Interviewer: The target is a family 1 glycosylhydrolase from Lactobacillales: KMIDMYVKYATTLFEEYRGLVKYWLTFNEINSTLLMLSAFGNNVTDDKVYQHAYQKLHYQFVASARAVKIAHALDPNYVVGNMICGIVDYPLTPDPKDILANRHMWEKNIFYCGDVQAKGKYPTYAKRLWNEHNVHLDITEQDRKDLLEGKVDIYTFSYYMSNIITTHEVKDNVGGNFAAGVKHPYLKYSEWGWATDPDGLPSVSY

The starting antibody Fv is: VH: EVQLQQSGPVLVKPGASVKISCKASGYSLFSNSMHWVRQSNGKSLEWIGRINFVNGGTSYKHNFKDKASLTVDKSSSTAYMELHSLTSEDSAVYYCARDYFVYWGQGTTLTVSS VL: QAVVTQESALTTSPGETVTLTCRSSTGAITEFMDANWVQEKPDHLFTGLIAGTLLRIPGVPARFSGSLIGDKAALTITGAQTEDEAIYFCALTAFGLAVFGGGTKLTVL

Where does it sit?

Designer: Its heavy chain lies across E29, F40, Y160 and W192, and its light chain against helices bearing M2, M36, H52 and K56. H: and L: mark those chains, numbered sequentially; unprefixed residues are the target's. All structures and outcomes here are computed, not measured.

Interviewer: H:G26 grazes W192, H:R50 grazes N28, and L:F95 rests on Y6. How would H:G26R+H:R50K+L:F95R change the interaction?

Designer: It likely wouldn't, so the start remains the current lead. H:R26 merely brushes W192 and the other two lose contact, suggesting those contacts matter little.

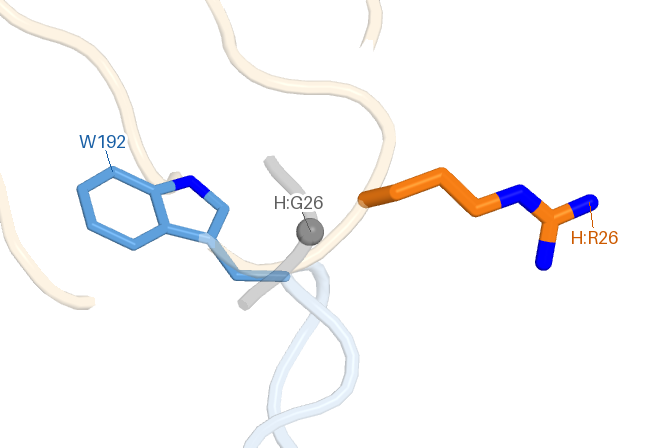
H:G26R beside W192, with the old side chain gray, the new orange and target residues blue. The close-ups each come from a single predicted structure, whose polar contacts are dashed; some don't hold up in repeat predictions, and the text doesn't count them.

Interviewer: H:L29 meets F40 and N177, while L:M33 skims M2. Does H:G26E+H:L29H+L:M33L cost us anything?

Designer: No, predicted binding holds, and the lead stays. H:H29 moves to Y160 and L:L33 settles on M2, perhaps an even trade.

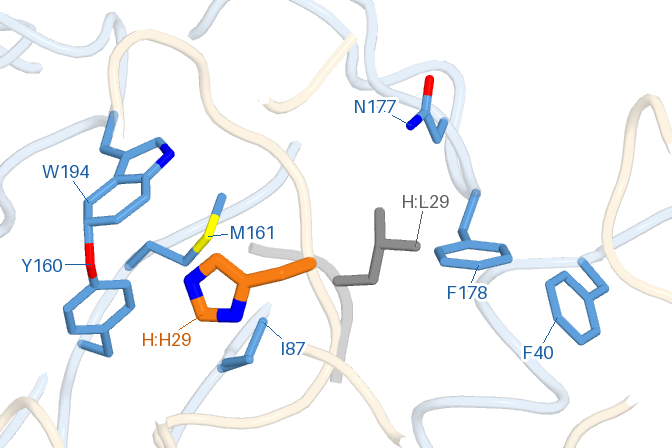
H:L29H with F40, Y160 and N177.

Interviewer: H:F30 covers L35, M36 and F40; L:F32 nestles among M2, I3, Y6, Y59, Q60 and A63. What happens with H:G26W+H:F30L+H:R50L+L:F32Y?

Designer: Binding probably deteriorates. H:L30 loses L35, and L:Y32 hydrogen-bonds to M2's backbone but packs against only M2 and Y59. Lost hydrophobic contact may outweigh H:W26's new packing around W192.

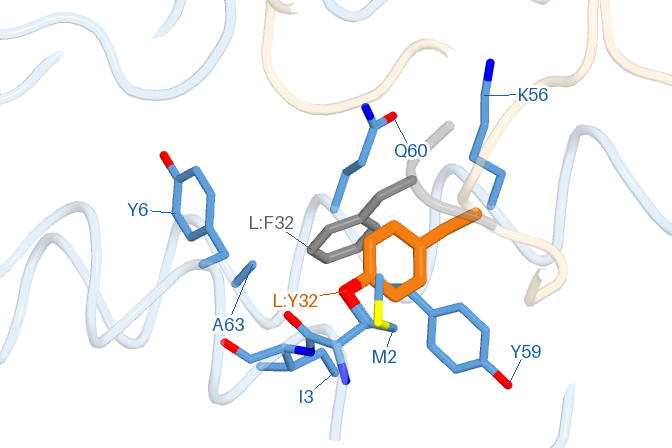
L:F32Y with M2, I3, Y6 and Y59.

Interviewer: H:Y100 skirts S32 and M36, and L:T30 touches M2. Does H:L29S+H:Y100F+L:T30S+L:F32L make the binder stickier?

Designer: Yes, predictably stickier in the model, and this mutant becomes the current lead. H:F100 packs against M36, L:L32 retains M2, I3, Y59 and Q60, and both serines make little contact. Nonpolar fit may help, though no edit is isolated.

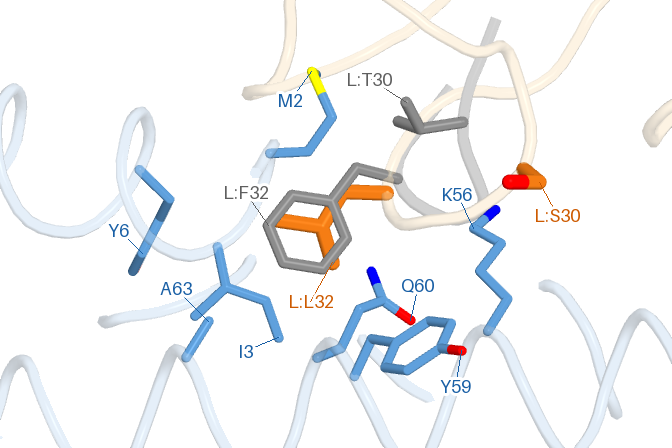
L:F32L+L:T30S with M2, I3, Y59 and Q60.

Interviewer: H:S31 makes a backbone hydrogen bond to Y160, L:D34 bonds to H52 and K56, L:P58 touches F40, and L:F95 touches M2 and Y6. With H:S31K+L:D34S+L:P58L+L:F95V, does it hold on differently?

Designer: Yes, it is predicted to lose hold badly. No reliable pose emerges, so losing the K56 salt bridge is only a suspect.

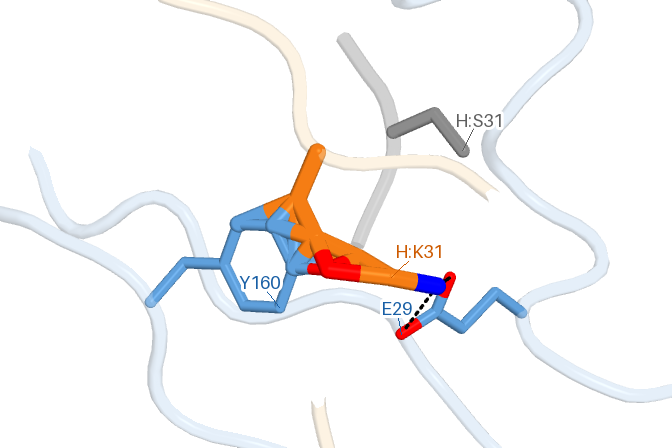
H:S31K with E29 and Y160.

Interviewer: H:G26 grazes W192, H:S29 grazes F178, and H:F53 leans on W192. How would H:G26K+H:S29K+H:F53L change things?

Designer: Probably not much; the lead stays. The lysines reach G176, N177 and F178, possibly offsetting H:L53's lost contact.

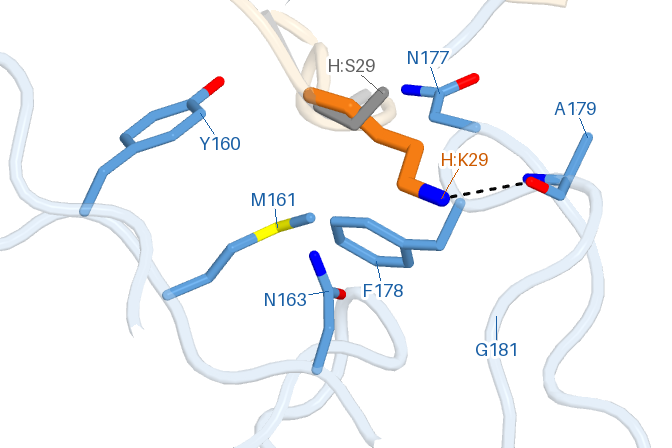
H:S29K with M161, N177 and F178.

Interviewer: L:L54 lies on V49 and H52. Does H:S29D+H:F53W+L:L32Y+L:L54R cost anything?

Designer: Yes, a great deal of predicted binding. L:Y32 gives up I3 and Q60, neighbouring L:E31 loses its bonds to the target backbone, and H:W53 finds no partner. L:R54 meets K48, where like charges may repel.

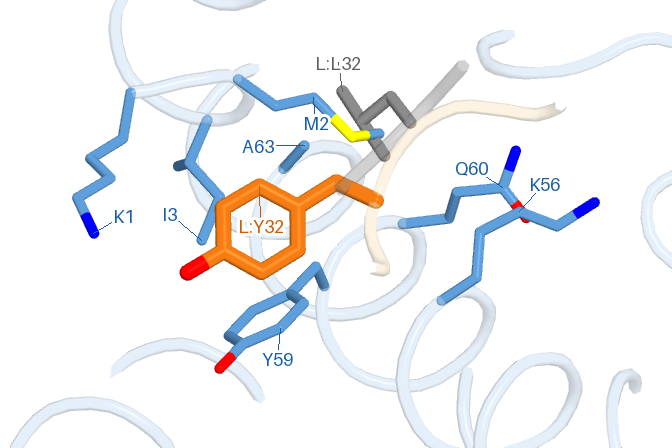
L:L32Y with M2, I3, Y59 and Q60.

Interviewer: H:Y27 packs around M161 and bonds to N163, H:S28's backbone bonds to W194, and H:V102 is free. What happens with H:Y27L+H:S28P+H:V102I?

Designer: Binding probably improves, making this the current lead. Yet H:L27 only grazes G175, H:I102 grazes M36, and H:P28 has no stable partner. The contacts don't explain the gain.

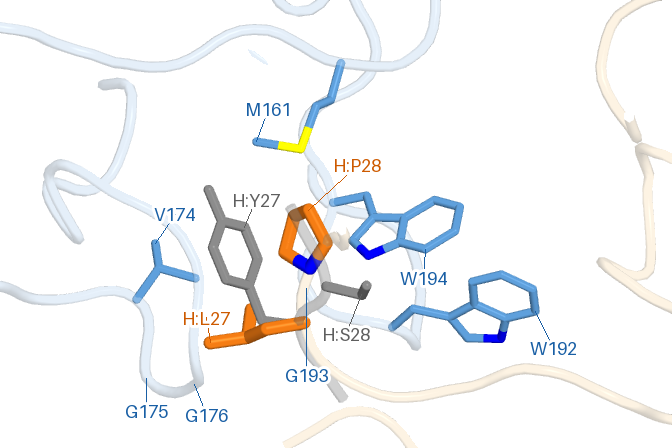
H:Y27L+H:S28P with M161, G175 and W194.

Interviewer: H:N32 hydrogen-bonds to E29 and S158; H:Y103 makes no lasting contact. Is H:N32K+H:Y103L stickier?

Designer: No, it is expected to be less sticky. H:K32 lies against E29, C85, I87 and Y160 without those bonds, and H:S31 loses its bond to E29. An opposite charge apparently cannot replace well-placed hydrogen bonds.

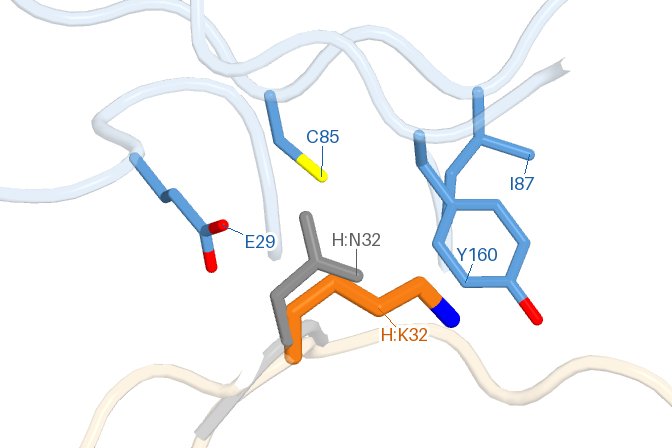
H:N32K with E29, C85, I87 and Y160, the old binder overlaid on the new pose.

Interviewer: L:L55 fits among M36, F40, V44 and V49; H:S29 brushes I87, H:R98 brushes Y160, and L:M33 brushes M2. Does H:S29L+H:R98V+L:M33F+L:L55S hold on differently?

Designer: Yes, its modelled hold is far weaker. L:S55 keeps only F40, the pose shifts, and bonds to E29 break, despite added packing by H:L29 and L:F33. Serine may be too small and polar for that patch.

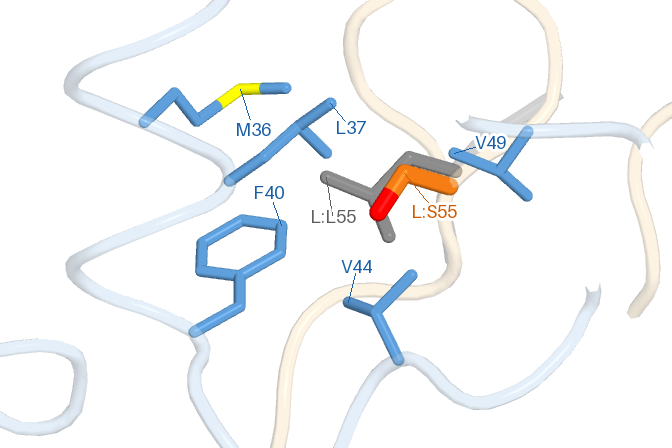
L:L55S with M36, F40, V44 and V49.

Interviewer: H:L27 skims G175, while H:G26, H:Y103 and L:S30 have no stable partners. How would H:G26F+H:L27V+H:Y103N+L:S30G change the interaction?

Designer: It likely wouldn't; the lead stays. H:V27 and L:G30 just brush M161 and H52, so these positions seem peripheral.

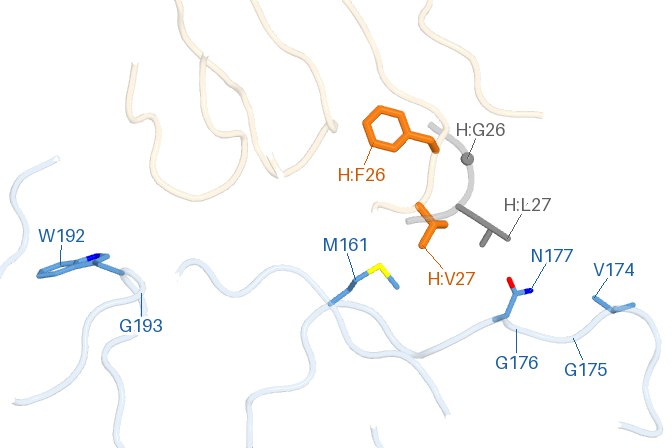
H:L27V+H:G26F with M161, G175 and W192.

Interviewer: H:F30 still covers L35, M36 and F40, and L:T53 grazes H52. Does H:L27Q+H:F30L+L:T53S+L:L55V cost us?

Designer: Yes, predicted binding is lost. H:L30 exchanges L35 for F178, and L:V55 misses V44 and V49. Smaller side chains probably underfill this hydrophobic surface.

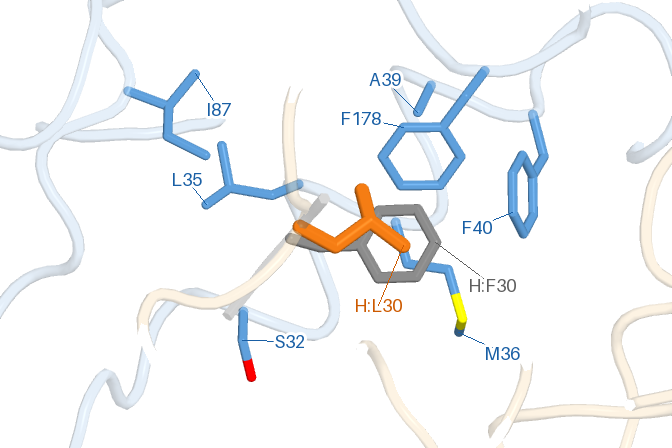
H:F30L with L35, M36, F40 and F178.

Interviewer: H:F53 now touches Y160, and L:P58 touches F40 and N43. What happens with H:F53V+L:P58L?

Designer: Binding probably deteriorates. L:L58 keeps both partners, but H:V53 loses contact and H:S31's bond to E29 goes. The cause is unclear, since H:F53L lost contact without apparent harm.

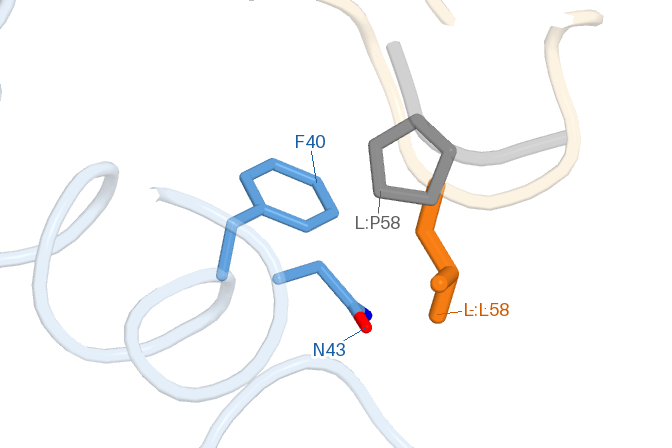
L:P58L with F40 and N43.

Interviewer: H:S31 bonds to E29, and L:D34 to H52 and K56. Is H:S31A+L:D34N stickier?

Designer: No, far less sticky by prediction. Alanine lacks the hydroxyl for E29. L:N34 hydrogen-bonds to K56 but loses the salt bridge and the H52 bond. Either loss could be responsible.

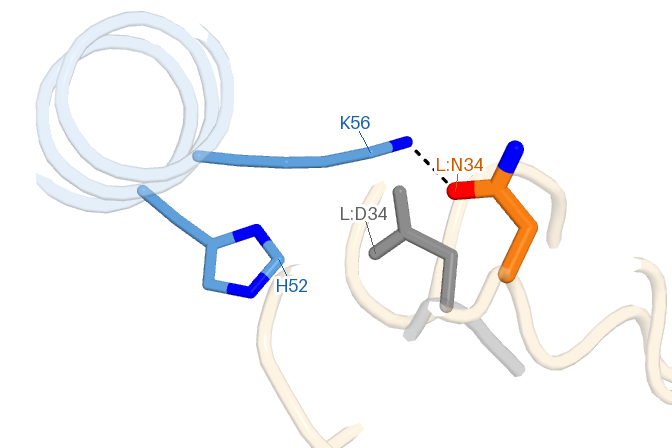
L:D34N with H52 and K56.

Interviewer: With H:F53 on Y160 and H:R98 grazing it, does swapping in H:S31H+H:F53V+H:R98Y alter the hold?

Designer: Yes, it is expected to weaken. H:H31 still bonds to E29, but H:N32 loses bonds to E29 and S158, and H:F30 leaves F40. H:V53's new packing on W192 and W194 seemingly cannot compensate.

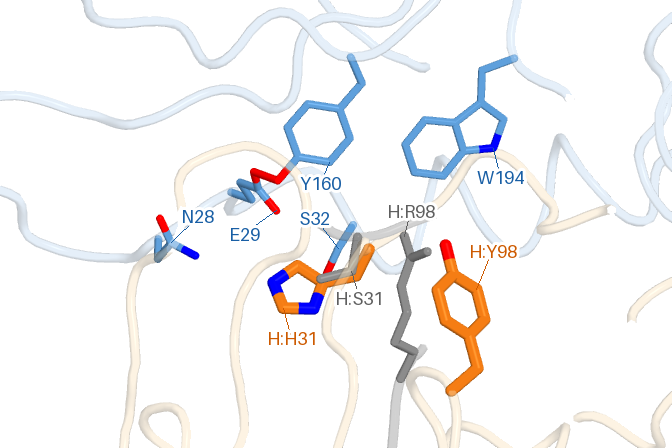
H:S31H+H:R98Y with E29, S32, Y160 and W194.

Interviewer: H:L27 barely reaches G175, and H:P28 is free. How would H:L27Y+H:P28T change the interaction?

Designer: It likely wouldn't; the lead stays. Both only brush F178. That hints that H:V102I contributed to the earlier gain, without proving it.

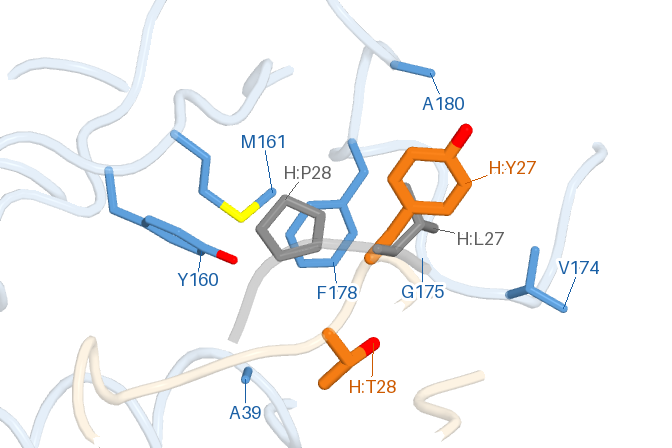
H:L27Y+H:P28T with M161, G175 and F178.

Interviewer: H:S33 and H:N52 both lightly touch N28 and E29. Does H:S33D+H:N52G cost anything?

Designer: No, it gains predicted binding and becomes the current lead. H:D33 hydrogen-bonds to N28, although its charge sits close to E29's. H:G52 makes no contact but might leave it room.

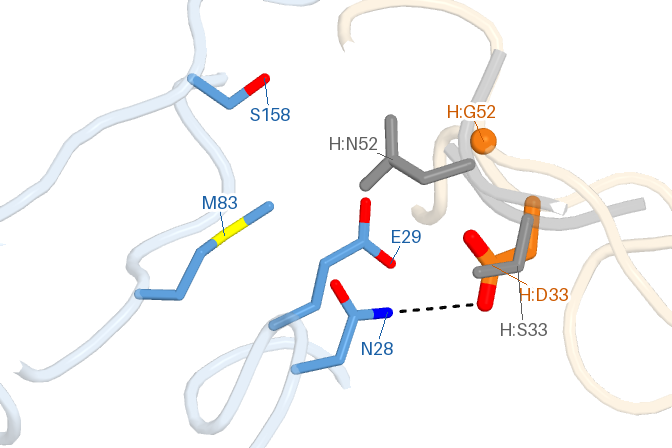
H:S33D+H:N52G with N28, E29, M83 and S158.

Interviewer: Which design is best overall?

Designer: That one, with a confident modelled interface and far better predicted binding than the start. It carries H:Y27L+H:S28P+H:L29S+H:S33D+H:N52G+H:Y100F+H:V102I+L:T30S+L:F32L.

Its sequence is: VH: EVQLQQSGPVLVKPGASVKISCKASGLPSFSNDMHWVRQSNGKSLEWIGRIGFVNGGTSYKHNFKDKASLTVDKSSSTAYMELHSLTSEDSAVYYCARDFFIYWGQGTTLTVSS VL: QAVVTQESALTTSPGETVTLTCRSSTGAISELMDANWVQEKPDHLFTGLIAGTLLRIPGVPARFSGSLIGDKAALTITGAQTEDEAIYFCALTAFGLAVFGGGTKLTVL

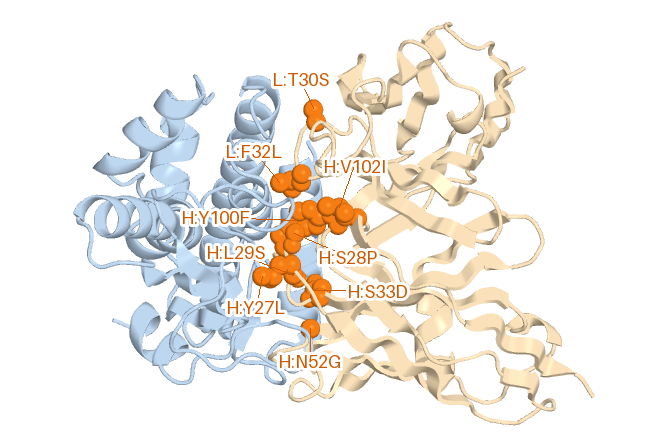
The final complex, target pale blue and binder pale orange, with changed side chains as orange spheres.

Interviewer: So what does this target want?

Designer: The predictions favor small polar side chains, H:S31 and H:N32, bonding to E29, with H:D33 reaching N28 and an acidic L:D34 facing K56. They favor substantial hydrophobic groups over M36 and F40, notably H:F30 and L:L55, supported by H:F100 and H:I102, and the nonpolar L:L32 between M2 and Y59. H:26 and H:27 appear tolerant.

They argue against shrinking H:F30 or L:L55, neutralizing L:D34, replacing H:S31 or H:N32, and placing tyrosine at L:32. Because every mutant combines edits, each preference remains an inference.